Student: The target is an HPt domain-containing protein from Clostridiaceae: METVSCRYDIEGLAKDMEVDLTTISTLYSEYFLEMKENIYKSETLCAKEDYASLERIIHNIKGTSISLNIKDIYYTSLSLDNQLKNNKCEQATCGINTINELFNEAEKDIKEFFHQNGIEL

The starting nanobody, numbered sequentially along its chain, is: QVQLQESGGGLVQPGGSLRLSCAASGDISSSLGNGWYRQSPGKQRELVATIFRSGYTYHVYSVKGRFTISRENAKNAWYLQMNSLKPEDTGVYYCHALFLDRSASWGQGTQVTVSS

Backbone model:
């Protein structure tokens, strides 16, 4: 079994929150469910050109991602959120696709980290 | 250093309700997360609910549908509405905040007792 180096500092966040890995894992599980729903909604809203509603979803992704120290998704969603706020919507599909790709990799890495610590998500 | 103070605990019968409040001594509008934890006798402290910076809320399965976390940034406060209380909800409830600089604060705890 190979050791997986997680891109996200989950142990540091748990230390900062003064909680154990089991406790913080429940926040990541909820994040996964929320992200799957938000990515689906984002794709739908983008197809409808409902950029006001899309901006609210991207804003939520931004906030929850930084709260869980998922910085690559945070920075991508920050950039997209700013574009949407300034009515620069031509890159919205690319931005959503990038967030989806980052999320798929984040979910894999985070689940492997917890698995190596005896926690199944 | 932001200080937190809980209020609203007490003794209640099964099926009853309580509302916990957490007052912060400083601005919470940019906190990364505001939460409630509880500790039952002989057990580890466990997460009950958290509200993220975005306003999204999470509740552990055992309290879903019964407890509701909410936040009032203008009052530097957040709350836990606890309905349909059960004896297993008995414990000391602590509020918790994680701030943008990664510092954390805990309240001193408030006792909740659910007993007939």
């Amino acid at each position: 079994m190979e050791t997986v180096s997680c891109r996200y500092d989950i142990e540091g966040l748990a230390k900062d929150m003064e909680v154990d890995l089991t406790t913080i894992s429940t926040l990541y599980s909820e994040y996964f469910l929320e992200m799957k729903e938000n990515i689906y909604k984002s794709e739908t809203l983008c197809a409808k050109e409902d950029y006001a509603s899309l901006e609210r979803i991207i804003h939520n992704i931004k906030g929850t991602s930084i709260s869980l120290n998922i910085k690559d998704i945070y920075y991508t969603s920050l950039s997209l959120d700013n574009q949407l706020k300034n009515n620069k919507c031509e890159q919205a599909t690319c931005g959503i696709n990038t967030i989806n790709e980052l999320f798929n990799e984040a979910e894999k890495d985070i689940k492997e980290f917890f698995h190596q610590n005896g926690i199944e998500l | 250093q932001v200080q937190l103070q809980e209020s609203g605990g007490g003794l209640v019968q099964p099926g009853g309700s309580l509302r916990l409040s957490c007052a912060a001594s400083g601005d919470i509008s940019s906190s990364l997360g505001n939460g409630w934890y509880r500790q039952s006798p002989g057990k580890q402290r466990e997460l009950v609910a958290t509200i993220f910076r975005s306003g999204y809320t999470y509740h552990v399965y055992s309290v879903k549908g019964r407890f509701t976390i909410s936040r009032e940034n203008a009052k530097n406060a957040w709350y836990l509405q606890m309905n349909s209380l059960k004896p297993e909800d008995t414990g000391v409830y602590y509020c918790h905040a994680l701030f943008l600089d990664r510092s954390a604060s805990w309240g001193q705890g408030t006792q909740v007792t659910v007993s007939s």

All structures and outcomes here are computed predictions, and none is confirmed by experiment.

The first step is R53L, in the binder's CDR2. What is the predicted verdict: tighter, looser or the same binding?

Tutor: The starting design cannot be placed reliably on the target, so R53 has no contacts to describe. With the mutation, predicted binding is tighter, and this becomes the current lead. The backbone of L53 hydrogen-bonds to target S67. Any residue there has a backbone, so leucine may help indirectly, perhaps by letting the loop settle where a long, charged arginine does not.

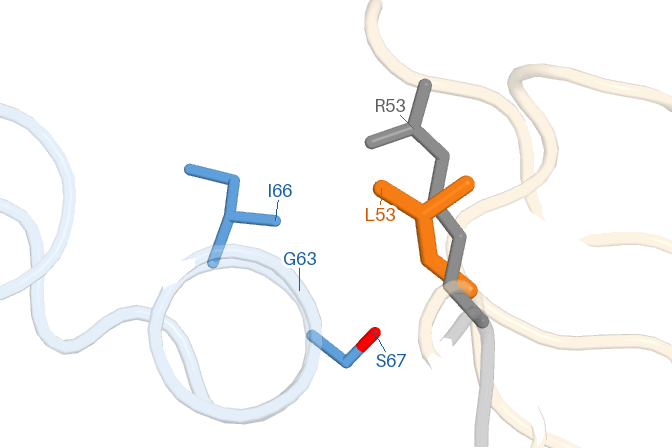
R53L beside target G63, I66 and S67, with the old side chain gray, the new one orange and target residues blue. In every panel, a dashed line is a polar contact in that particular model; the text goes by what most predictions agree on, which may be fewer bonds.

Student: In CDR3, R102 forms salt bridges with target D9 and D16 and a hydrogen bond to the backbone of G12. Would R102L be a step backward?

Tutor: Yes, predicted binding worsens greatly, and R102 stays. The mutant no longer has a dependable position on the target. Leucine offers neither a charge nor a side-chain hydrogen bond to this acidic patch, which may matter a lot at this stage.

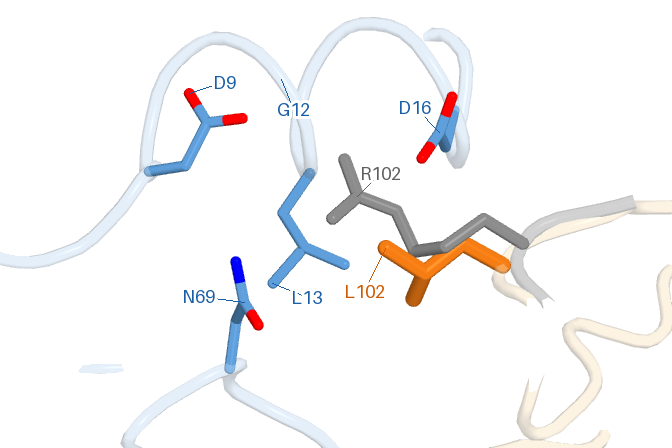
R102L with target D9, G12, L13, D16 and N69.

Student: Binder L53 has that backbone hydrogen bond to target S67. How would L53H change the interaction?

Tutor: It is predicted to weaken it, so we keep leucine. H53 only grazes S67, and the hydrogen bond is gone. In this design the stiffer, more polar ring may shift the loop's backbone.

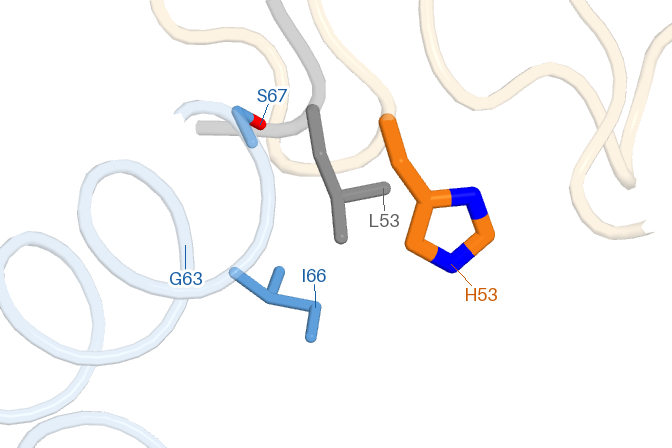
L53H with target G63, I66 and S67.

Student: Binder R102 still engages target D9, G12 and D16. How does R102W compare with the current lead?

Tutor: It probably underperforms it by a wide margin and is dropped. Again the binding position becomes uncertain. Tryptophan is large and can donate a hydrogen bond, but that apparently cannot replace arginine's charge pairing here.

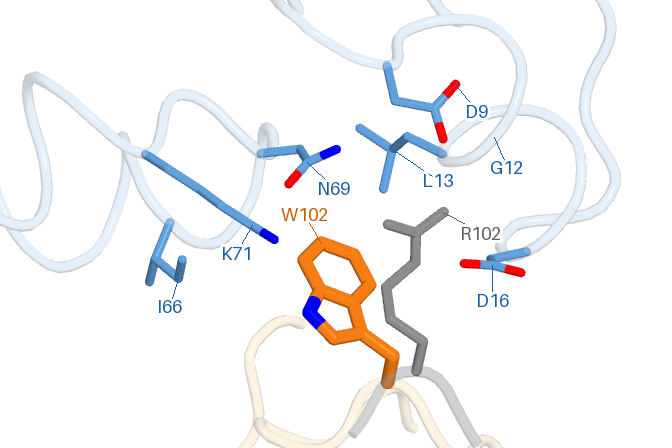
R102W with target residues including D9, G12, L13 and D16.

Student: Y56, in CDR2, hydrogen-bonds to target E30. Is Y56M predicted to bind tighter, looser or the same?

Tutor: Much tighter, and it becomes the current lead. M56 rests against target E34 and T64, while binder S54 gains contact with T64. A slim, flexible side chain probably fits against these helices better than a rigid ring, enough to outweigh the lost hydrogen bond. Even a glutamate has carbon atoms for methionine to lean on.

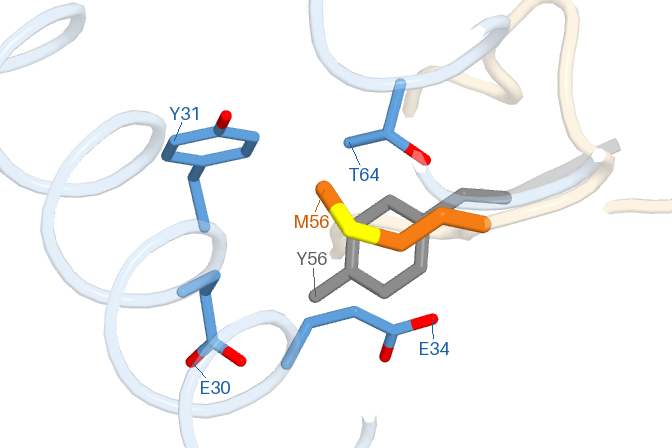
Y56M with target E30, Y31, E34 and T64.

Student: F52, also in CDR2, sits against target L27, S67 and L68. Would F52N set the binder back?

Tutor: Yes, predicted binding worsens, so F52 remains. N52 touches S67 and hydrogen-bonds to T64, but leaves both leucines. Binder S54 trades its packing against T64 for a hydrogen bond to that residue's backbone, and binder Y37 reaches target V19. The new contacts seem a poor exchange for covering two hydrophobic side chains.

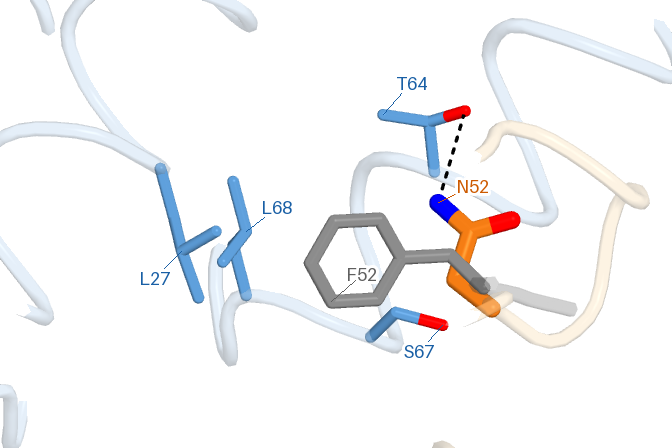
F52N with target L27, T64, S67 and L68.

Student: Binder R102 now has a salt bridge with target D16 and a hydrogen bond to the G12 backbone. What would R102E do to the interaction?

Tutor: It would be expected to weaken it, and the current lead stands. E102 puts a negative charge close to D16, so an attraction likely turns into a repulsion.

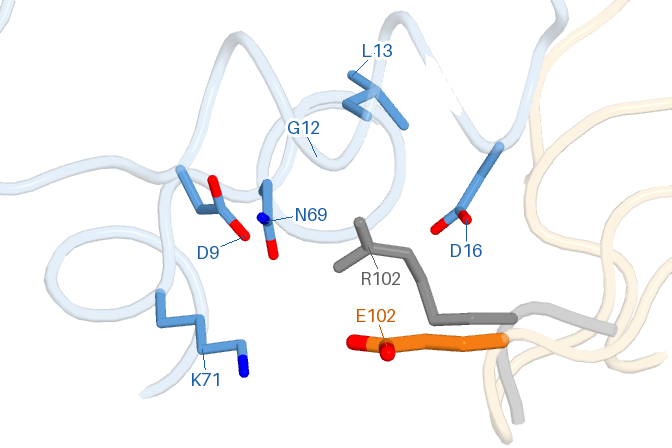
R102E with target residues including D9, G12, L13 and D16.

Student: S54, in CDR2, nestles against target N60, G63 and T64 and hydrogen-bonds to T64. How does S54T measure up to the current lead?

Tutor: It probably falls far short, so serine stays. T54 keeps the hydrogen bond and the contacts with N60 and G63, but no longer fits snugly against T64, and binder L53 loses its backbone bond to target S67. A glycine lets a partner come very close to a helix, and threonine's extra methyl group may push the loop out of that close fit.

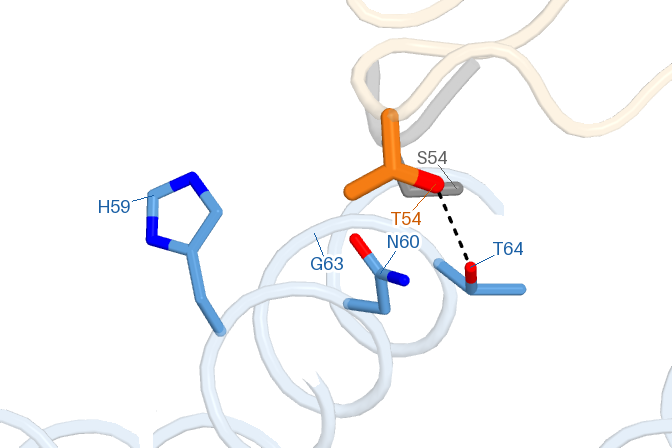
S54T with target H59, N60, G63 and T64.

Student: Y58, in CDR2, hydrogen-bonds to target T26 and lies against T26, L27 and E30. Tighter, looser or the same with Y58V?

Tutor: Tighter in the prediction, making this the current lead. V58 gives up T26 but keeps L27 and E30. Binder M56 now also touches E30, and framework residue Y37 touches target V19. The smaller side chain may let the surrounding surfaces seat more closely.

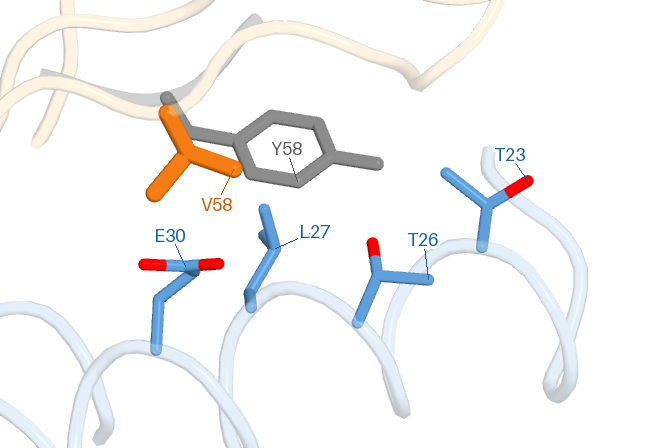
Y58V with target T23, T26, L27 and E30.

Student: Binder F52 still contacts target L27, S67 and L68. Would F52Y be a step backward?

Tutor: Yes, a large one in predicted binding, and it is discarded. Y52 touches T64, S67 and L68 but loses L27. Binder H96 and L98 gain contact with target M17, while the framework loses the Y37 hydrogen bond to the M17 backbone, the R45 salt bridge with E18 and the L47 contact with T23. The added hydroxyl may suit this hydrophobic spot poorly and shift the whole binder. Like asparagine, tyrosine adds polarity and gives up L27.

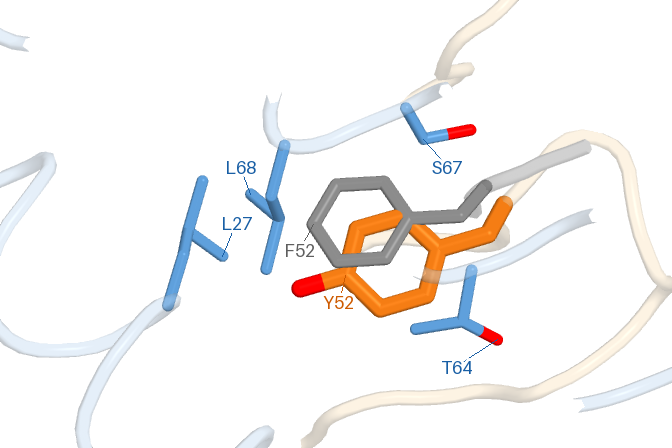
F52Y with target L27, T64, S67 and L68.

Student: G33, in CDR1, makes no consistent contact with the target. How would G33F affect the interaction?

Tutor: It is predicted to strengthen it, and we carry it forward. F33 reaches target L13, M17, L27 and S67, and binder F52 adds contact with T64. The ring probably fills space that glycine leaves empty over a largely hydrophobic patch.

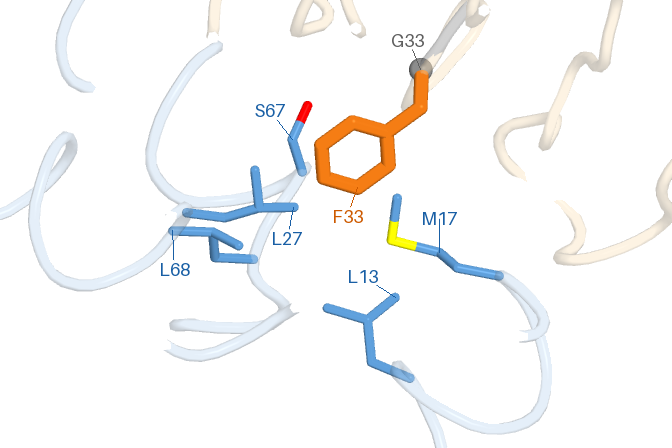
G33F with target L13, M17, L27, S67 and L68.

Student: Next door, binder L32 touches target I66 and S67, and its backbone hydrogen-bonds to S67. How does L32Y fare against the current lead?

Tutor: It probably underperforms, so leucine stays. Y32 makes the same contacts, including the hydrogen bond, so they do not explain the decline.

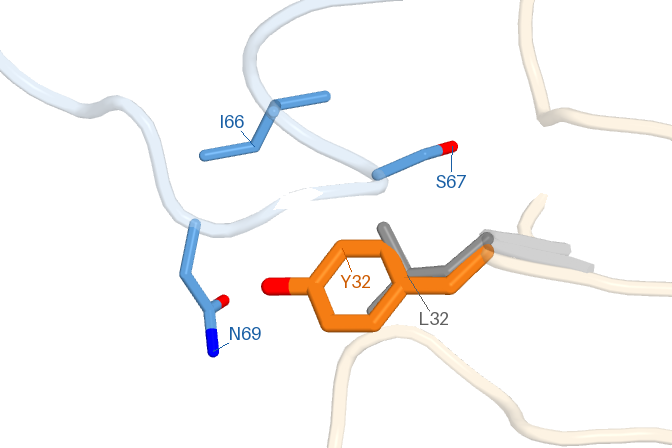
L32Y with target I66, S67 and N69.

Student: In the current lead, binder R102 leans on target L13 and forms a salt bridge with D16. What is the verdict on R102T?

Tutor: Predicted binding is about the same, and the current lead is unchanged. T102 has no lasting contact with the target, so the salt bridge seems dispensable now. The interface built up elsewhere may compensate, or a small polar residue may be easier to accommodate than a hydrophobic or acidic one. Those were tried on earlier leads, so we cannot separate the explanations.

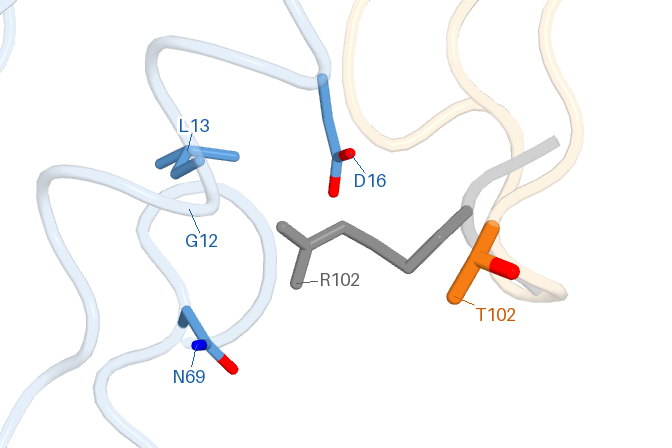
R102T with target G12, L13, D16 and N69.

Student: Starting again from binder R102, with its contacts to target L13 and D16, would R102N lose ground?

Tutor: No, the prediction is more like standing still, and arginine is retained. N102 only brushes D16. As with threonine, a neutral polar residue appears sufficient in this design.

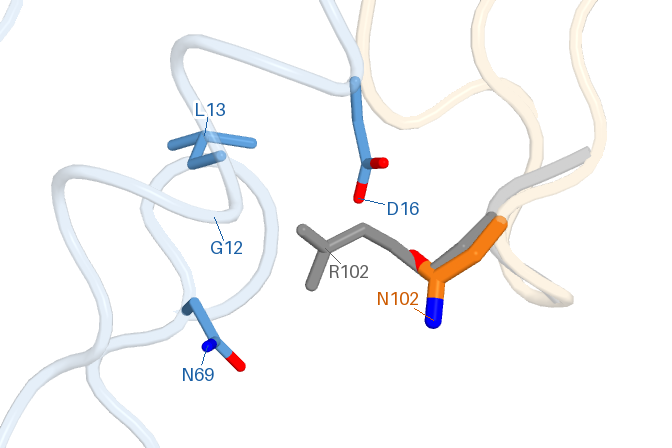
R102N with target G12, L13, D16 and N69.

Student: Binder L53 now touches target G63 as well as making its backbone bond to S67. How would L53H change the interaction in this setting?

Tutor: It likely wouldn't change it, so L53 stays. H53 keeps the hydrogen bond and touches G63 and I66, while binder S54 loses contact with target N60. Earlier, the same mutation lost that bond and fared worse. The intervening mutations may hold the loop more firmly, so a substitution's effect can depend on its surroundings.

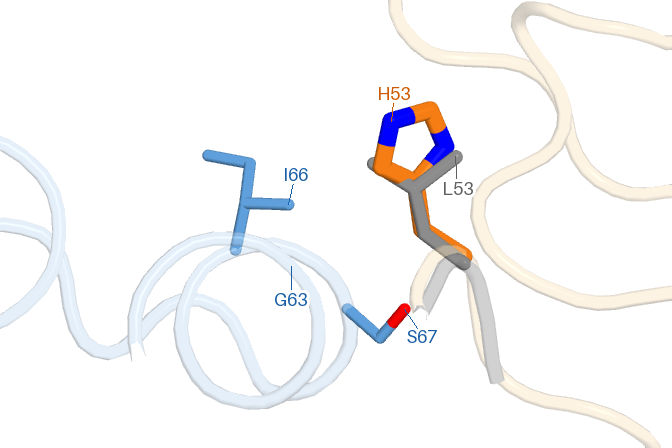
L53H with target G63, I66 and S67.

Student: Binder L32 still rests on target I66 and S67, with its backbone bonded to S67. How does L32I compare with the current lead?

Tutor: It probably matches it and is not adopted. I32 loses I66 but keeps both interactions with S67. An aliphatic residue of the same size seems acceptable, whereas the bulkier tyrosine fares worse.

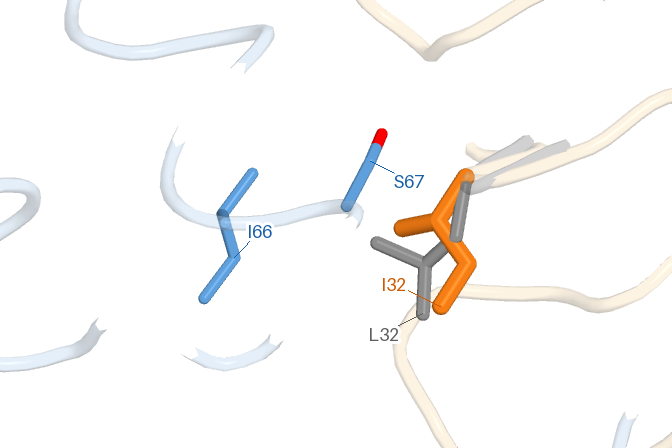
L32I with target I66 and S67.

Student: Which design comes out best overall?

Tutor: The one carrying G33F, R53L, Y56M and Y58V. It has a confidently modelled interface and far better predicted binding than the start. Its sequence is: QVQLQESGGGLVQPGGSLRLSCAASGDISSSLFNGWYRQSPGKQRELVATIFLSGMTVHVYSVKGRFTISRENAKNAWYLQMNSLKPEDTGVYYCHALFLDRSASWGQGTQVTVSS

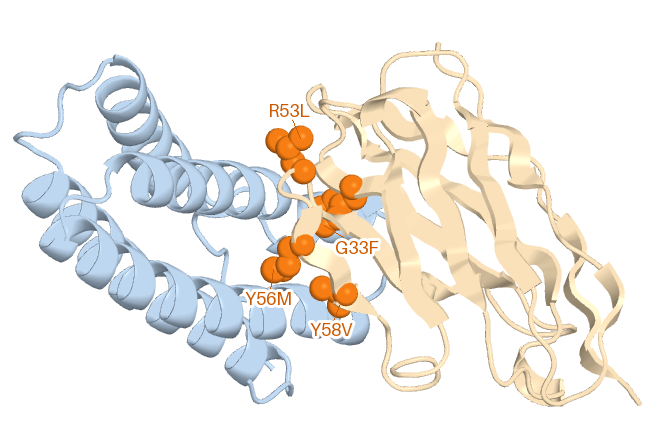
The final complex, with the target pale blue, the binder pale orange and the side chains that differ from the start as orange spheres.

Student: So what does this target want from a binder?

Tutor: The predictions favor hydrophobic cover for its helical face. Binder F33 lies over target L13, M17 and L27, and F52 over L27 and L68. Around target G63 and T64 they favor a small serine at binder position 54, with the backbones of L32 and L53 bonded to target S67. Along target L27, E30 and E34, methionine at 56 and valine at 58 do better than tyrosines.

The framework also contributes in the model, although no step tests it. Binder Y37 meets target M17 and V19, R45 and W106 meet E18, L47 meets T23, and K64 pairs with E30. Binder R102 pairs with target D16, but threonine or asparagine does about as well in the final setting.

The predictions argue against polar replacements at binder position 52, extra bulk at 54 and tyrosine at 32. At 102 they disfavor a negative charge and, at least in the early lead, leucine or tryptophan.